Interviewer: The target is the cyclic di-GMP phosphodiesterase CdpA from Variovorax sp.

Target sequence: MVRQLRLGGTVRLGLSISAQSARRDHWWASLMVLLRREPELAARLVVEIAGEPTLPDLESVRDFCLQLQLCGCRVAIKHFGGDSGNLAAAKVCRPDIIKLDPVFIRRAREDRFGRELLEEMLALCGSFAPSIVVDGIEREEDIRMALDAGAEWLQGCGIPAGAPLHEGTLARGPGGRA

Starting minibinder: LTRDGVTIDVDVEVIYRVDADRRVSDDREVIVVLTPRIRPDTDPDLAAEVIFDELRRQLRAGLARYGR

Computed backbone of the complex, before any changes:
Amino acid sequence: MVRQLRLGGTVRLGLSISAQSARRDHWWASLMVLLRREPELAARLVVEIAGEPTLPDLESVRDFCLQLQLCGCRVAIKHFGGDSGNLAAAKVCRPDIIKLDPVFIRRAREDRFGRELLEEMLALCGSFAPSIVVDGIEREEDIRMALDAGAEWLQGCGIPAGAPLHEGTLARGPGGRA
Amino acid sequence: LTRDGVTIDVDVEVIYRVDADRRVSDDREVIVVLTPRIRPDTDPDLAAEVIFDELRRQLRAGLARYGR
Repeated sequence: MVRQLRLGGTVRLGLSISAQSARRDHWWASLMVLLRREPELAARLVVEIAGEPTLPDLESVRDFCLQLQLCGCRVAIKHFGGDSGNLAAAKVCRPDIIKLDPVFIRRAREDRFGRELLEEMLALCGSFAPSIVVDGIEREEDIRMALDAGAEWLQGCGIPAGAPLHEGTLARGPGGRA
Repeated sequence: LTRDGVTIDVDVEVIYRVDADRRVSDDREVIVVLTPRIRPDTDPDLAAEVIFDELRRQLRAGLARYGR
């Protein structure tokens, strides 16, 4: 167990893949064999599906997500509600996590309608998944708006890296996004 | 991420949970998300092998260093 998680918290690994990669190929089949044998590892993996499913078969994506969930993994749908949509995937896959498109926090910056829309989208997404992530946090004020709208999970470059669990350590590698 | 002369760039993002005190929780519950960026000229089978090998290693290692 990692000592920076000494108080029983959960650190999970996420892997973001395109909808085109969300297929049961031999690489995923090999991984799923491992995950079935070691459920503690499976419980720590989150697979995020990004992009519009321009592929011909949402049923194939559904089967992929179901197989991961049966292994004990969590499945997330990215960019919900944006231009790419992903609504069909969210209906079919029963995701564990929905990540809102960054457009919603951006619109919340603009006016009261945008802030109300963010709140409504969080409530709507709660009908589809137990955990909702507000993506696109760029500023500290974004954090406040997201919290006021009821957010529980946040993502973005505006979140301080100096948190006690991550004081500077995350910043040592991935500063390129800022 | 590099293996056998193949370089795969990986974007790292962290998803933070907000605790009951309306603070960004940085002590317990995070998700470290890896997004591989595969160049179009990379052999897709070799890229998949590298990515899945690294995924297995990171899962077993407990991710302490990515919690940073």

Designer: Every structure and outcome here comes from computation, not from a laboratory measurement.

Interviewer: What does D11Y/R22E/R28E do to the binder?

Designer: Binder R22 rests on target L147, R28 grazes target T10, and D11 has no lasting contact. The mutant is a predicted loss. It has no reliable modelled placement, so contacts cannot tell us why.

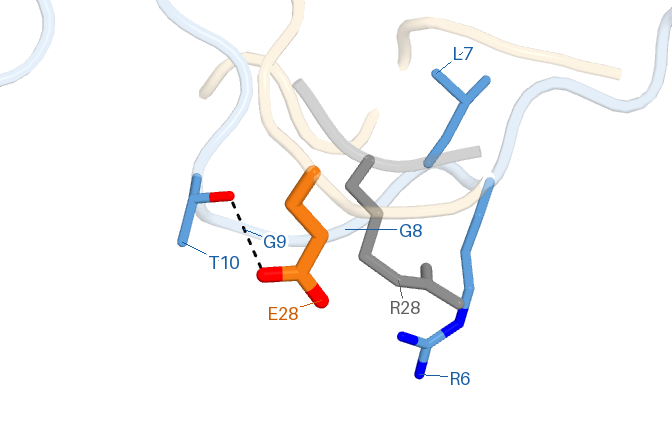
R28E near target residues R6 to T10, with the old side chain gray, the new one orange and the target's residues blue. Throughout, dashed lines are the polar contacts of just the one model drawn; the discussion ignores those that don't recur across predictions.

Interviewer: And R17F/D26N/A64E?

Designer: Binder R17 lies against target W153, A64 brushes target V2 and Q4, and D26 has no stable partner. Computed binding holds level. The pose shifts and F17 meets target E152 and W153, suggesting that a ring can stand in for arginine's long stem.

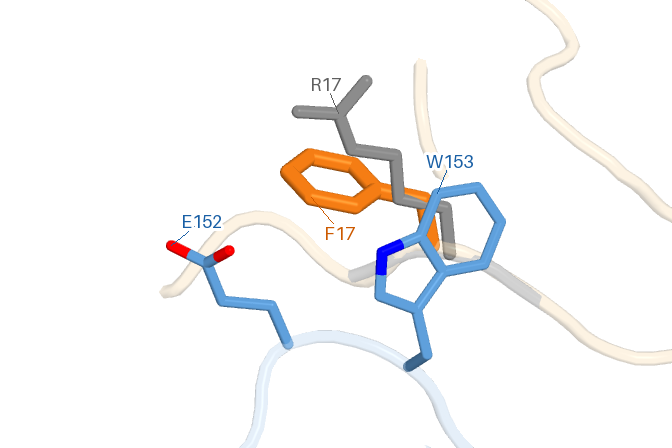
R17F beside target E152 and W153.

Interviewer: What about R28P/F52L/A64E?

Designer: F52, on the binder's helix, contacts target W27, W28 and L31, while the other two make only glancing contacts. The prediction is essentially unchanged. In a shifted pose, L52 sits on target S30 and L31, so another sizeable hydrophobic residue seems acceptable here.

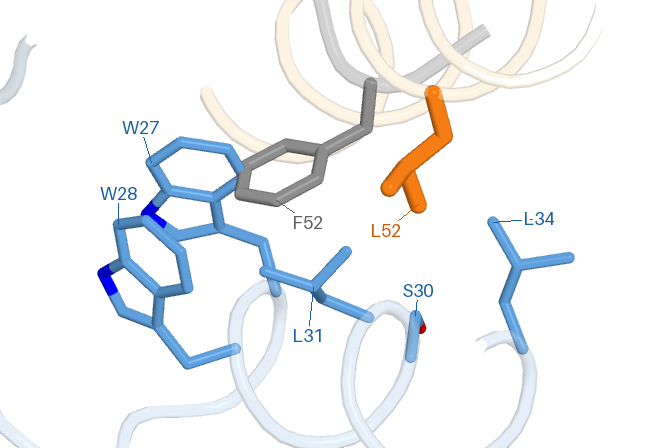
F52L among target W27, W28, S30, L31 and L34.

Interviewer: How does E49A/F52A/L55K fare?

Designer: Along the binder's helix, E49 and F52 share target W27, and L55 touches target L13. Computed binding goes down, and no dependable pose emerges. Removing a ring and putting a charge near hydrophobic surface could both contribute.

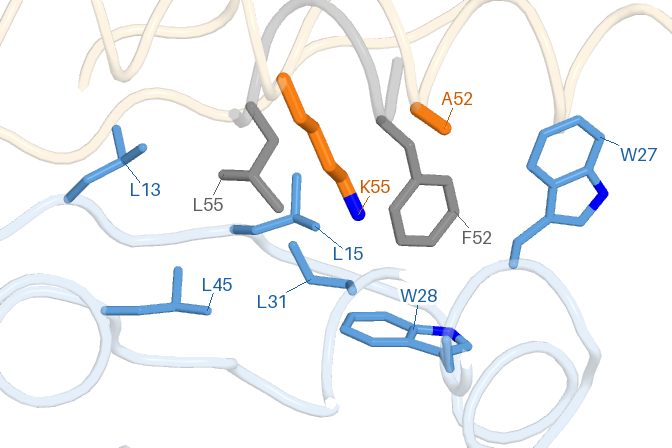
L55K/F52A, overlaid on the earlier design's pose, near target L13, W27, W28 and L31.

Interviewer: And D26F/F52L/A64H?

Designer: Of these binder residues, only F52 has firm contacts, around target W27 and L31. The predicted effect is neutral. L52 again meets target S30 and L31, and F26 reaches target I159, P160, A161 and A163, though the added contacts bring no evident net benefit.

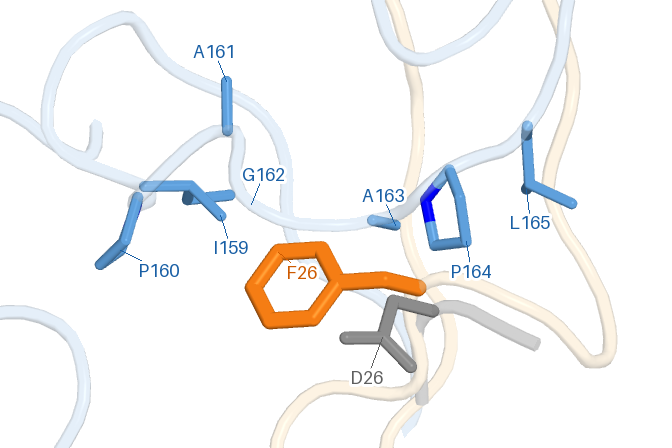
D26F alongside the target stretch from I159 to L165.

Interviewer: What happens with R17K/D27E/R68K?

Designer: Binder R17 leans on target W153, R68 skims target Q4, and D27 has no regular partner. Computed binding stays about the same. Despite a pose shift, K17 still contacts that tryptophan, and preserving every charge probably limits the disturbance.

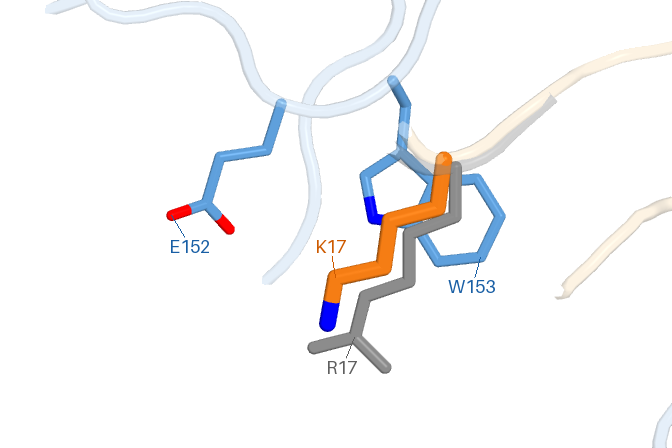
R17K next to target E152 and W153.

Interviewer: And R22Q/L59V/R68L?

Designer: Binder L59 contacts target L13, R44 and L45, while the arginines lie by target L147 and Q4. There is no clear predicted change, so the starting design remains the current lead. V59 touches target L13, L41 and R44. As the pose shifts, binder I38 takes over target W27 from the helix, perhaps offsetting lost contacts.

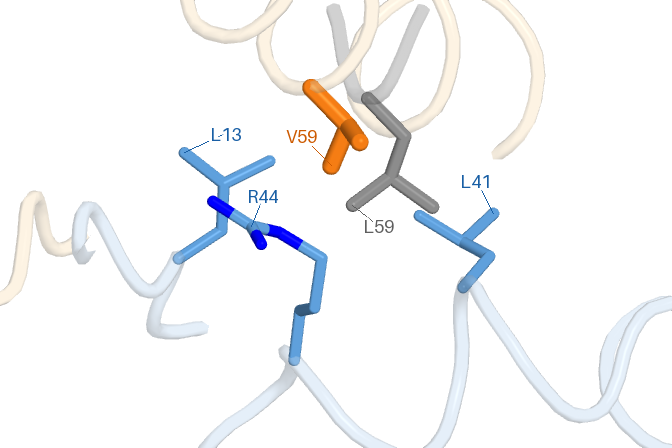
L59V with target L13, L41 and R44, the old binder overlaid on the new pose.

Interviewer: What does I15L/S25A/R28P do?

Designer: I15, on the binder's first strand, contacts target K99, V133, W153 and Q155. In the binder's loop, S25 has no steady partner and R28 grazes target T10. The result is a large predicted gain, and this becomes the current lead.

L15 keeps target V133, W153 and Q155, while target K99 now forms a salt bridge with binder E13. The pose shifts, and A25 brushes target A161. Leucine's different branching may let the binder seat better, and proline may stiffen the loop, but no substitution is isolated, and R28P also appears in an earlier neutral mutant.

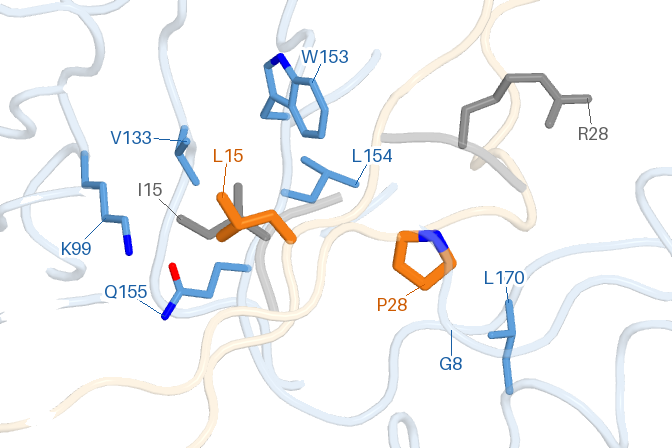
I15L/R28P with target residues including G8, K99, V133, W153 and Q155.

Interviewer: From there, what about A48R/F52V/L55V?

Designer: In the new pose, binder A48 touches target S30 and L31, F52 spans target L31, L34, L35, E38 and L41, and L55 meets target L13 and L45. Computed binding drops sharply. R48 hydrogen-bonds to target S30, but V52 reaches only target S30 and L34, and V55 moves to target L15. The valines probably underfill this leucine-rich surface, and arginine may crowd it.

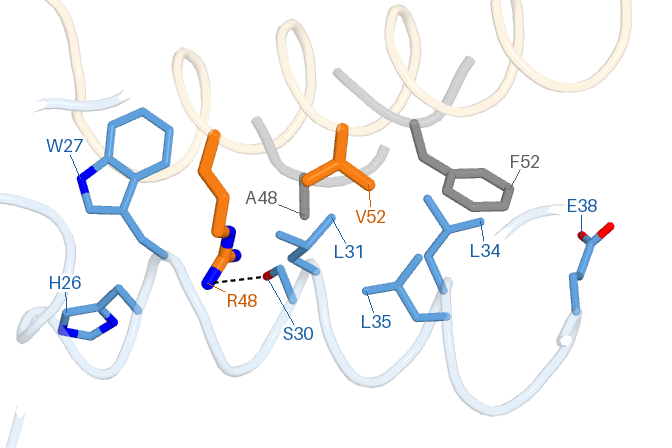
F52V/A48R facing target residues including S30, L31, L34 and L35.

Interviewer: And R56M/Q58F/L59E?

Designer: Binder R56 forms a salt bridge with target E38, L59 lies on target L13, L41 and R44, and Q58 just reaches target L13. This is a predicted loss. E59 gains a salt bridge to target R44 but leaves target L13, and M56 cannot pair by charge. The new bridge apparently fails to repay those costs.

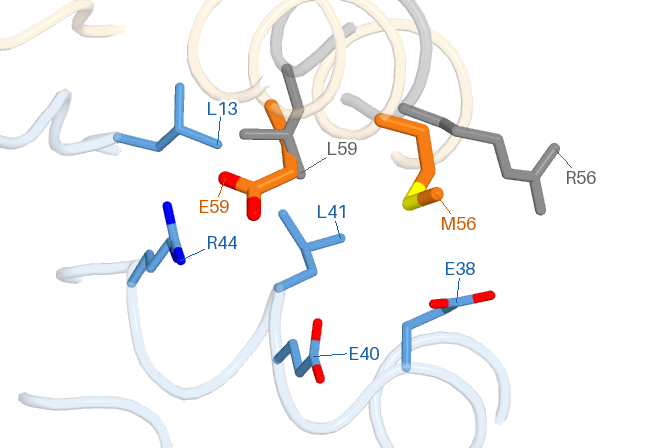
L59E/R56M near target L13, E38, L41 and R44.

Interviewer: How about V18I/V30I/I31W?

Designer: Binder V18 sits against target L147, E152 and L154. On the binder's second strand, V30 bonds to the backbone of target R12, and I31 touches target R12 and L13. Computed binding goes up, and all three substitutions enter the current lead.

I18 keeps the same partners, while W31 stretches across target R12, V46, E48, I97 and K99. Binder P28 and I30 gain backbone hydrogen bonds with target T10. Broader coverage by the indole ring and longer strand pairing are plausible reasons, though their shares cannot be separated.

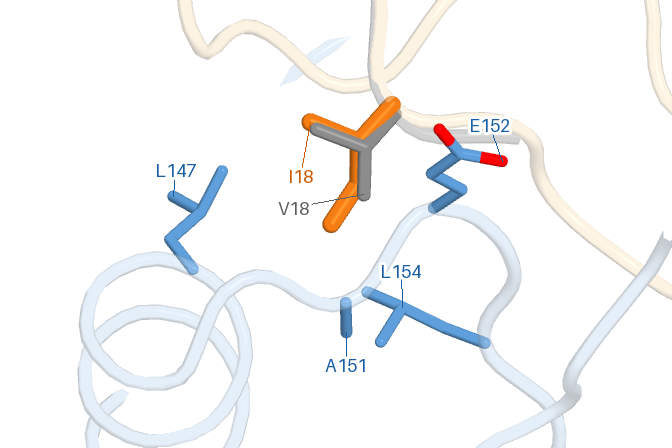
V18I amid target L147, A151, E152 and L154.

Interviewer: What follows from V32A/L34R/R65K?

Designer: Binder V32 and L34 pair with the target backbone along R12, G14 and S16, and binder R65 has no stable contact. The predicted loss is large. Those backbone bonds survive and K65 merely brushes target Q4, so the contacts don't explain it. The hydrophobic side chains may support the binder's own fold.

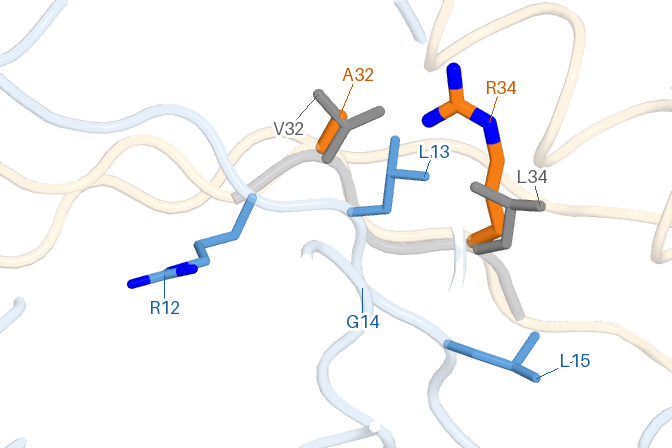
L34R/V32A along target R12, L13, G14 and L15.

Interviewer: And D27T/E29D/L59Y?

Designer: Binder D27 skims target G9 and T10, E29 forms a salt bridge with target R12, and L59 contacts target L13, L41 and R44. Computed binding falls. T27 touches target G8, D29 keeps the bridge and Y59 keeps its neighbours. However, binder P28 loses its bond to target T10, and binder L63 leaves target V11. The bulkier tyrosine or the altered loop may disturb that edge.

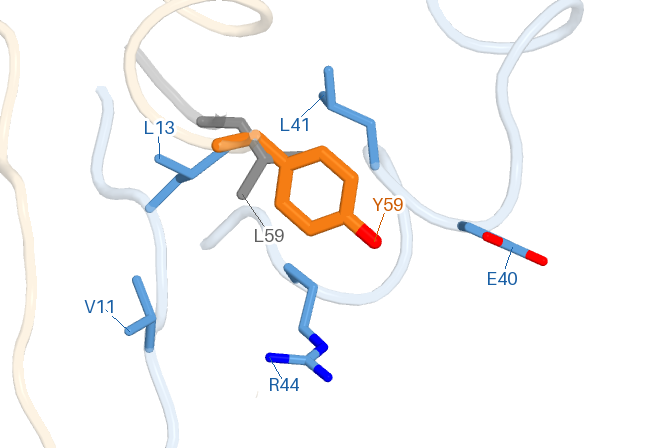
L59Y surrounded by target V11, L13, E40, L41 and R44.

Interviewer: What about V14I/V24I/T35R?

Designer: All three touch lightly: V14 near target Q155, V24 near target I143 and L154, and T35 at target S16. The prediction hardly moves. I14 meets target A171 and I24 meets target P160. R35 rests on target S16 but approaches target K78, where repulsion might cancel any benefit.

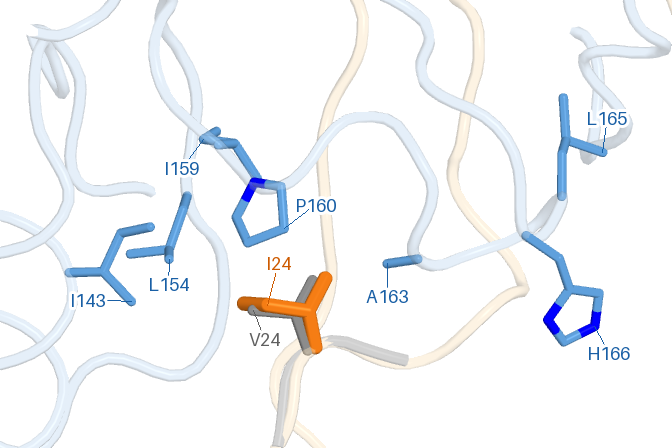
V24I with target residues including I143, L154, I159 and P160.

Interviewer: And V24I/P28R/D41S?

Designer: Binder V24 grazes target I143 and L154, P28 bonds to the backbone of target T10, and D41 lacks a steady partner. Computed binding is about even, and the contacts persist. R28 makes the same backbone bond, so proline appears dispensable in this lead.

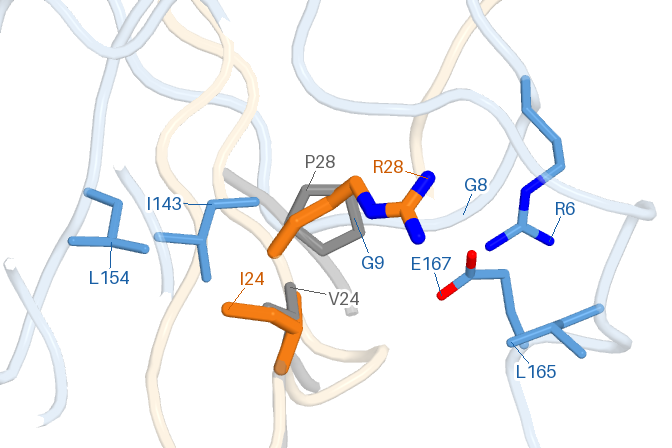
P28R/V24I near target residues including G8, G9, I143 and L154.

Interviewer: How does I18N/P28S/I51A turn out?

Designer: Binder I18 nestles against target L147, E152 and L154, P28 pairs with target T10, and I51 contacts target L15 and W27. Computed binding goes down steeply. The backbone bonds remain, but N18 loses target L154, A51 has no lasting contact, and binder R22 lets go of target L147 and D148. Lost hydrophobic packing at either 18 or 51 could be responsible.

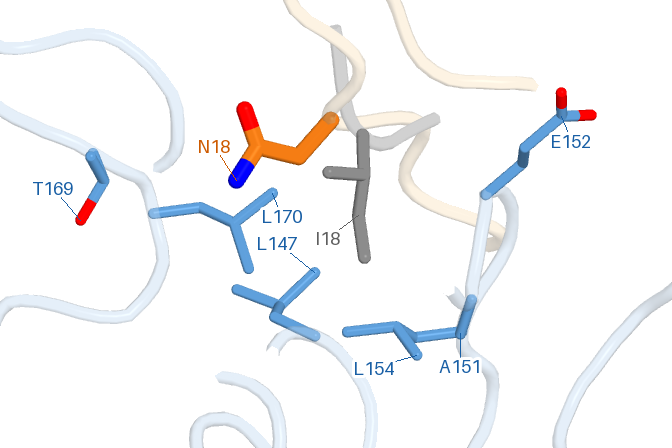
I18N beside target residues including L147, A151, E152 and L154.

Interviewer: And I18A/P28D/R65Q?

Designer: Binder I18 and P28 start with those same partners, and R65 has none. A large predicted loss results. The pose shifts, and A18 only skims target E152, W153 and L154, without its backbone bond. Binder R22 again disengages, while D28 keeps its bond to target T10. Position 18 probably needs hydrophobic bulk, although both mutants that remove it also change position 28.

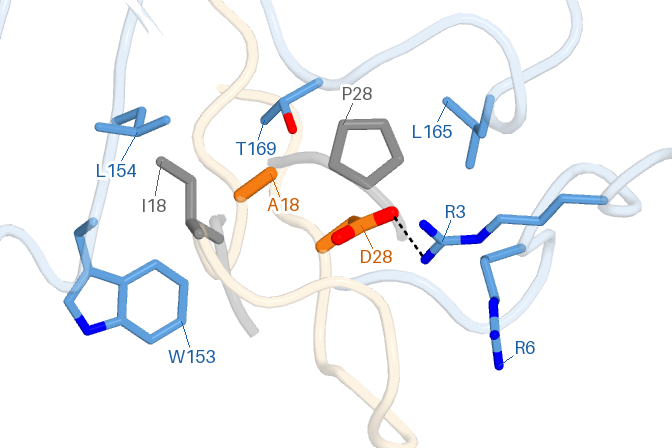
I18A/P28D near target residues including R6, W153 and L154, the old binder overlaid on the new pose.

Interviewer: Which design comes out best overall?

Designer: The one carrying I15L/V18I/S25A/R28P/V30I/I31W, a large predicted gain over the start, with a confidently modelled interface.

Its sequence: LTRDGVTIDVDVEVLYRIDADRRVADDPEIWVVLTPRIRPDTDPDLAAEVIFDELRRQLRAGLARYGR

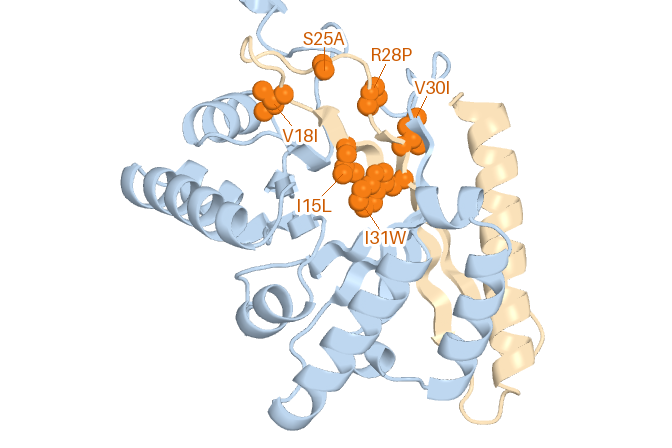
The whole final complex, with the target pale blue, the binder pale orange and side chains that differ from the start as orange spheres.

Interviewer: What does this target want from a binder?

Designer: The predictions favor backbone pairing supported by hydrophobic side chains. Binder residues 28 to 34 pair along target T10 to S16, while binder Y16 and I18 bond to target L154 and E152. The preferred combination has leucine at 15 against target V133 and W153, a branched hydrophobic residue at 18 by target L147, and tryptophan at 31 reaching target V46 and I97.

On the binder's helix, they favor a small residue at 48 and substantial hydrophobic ones at 51, 52, 55 and 59, facing the target's leucines and W27. Binder E13, R22, E29 and R56 complement the charges of target K99, D148, R12 and E38, respectively.

Judging from combined substitutions, they disfavor a small or polar residue at 18, shrinking 52 to valine or alanine, trimming 32 while charging 34, lysine at 55, and glutamate or tyrosine at 59. Extra contacts from the binder's loop at 24 and 26 bring no clear predicted gain.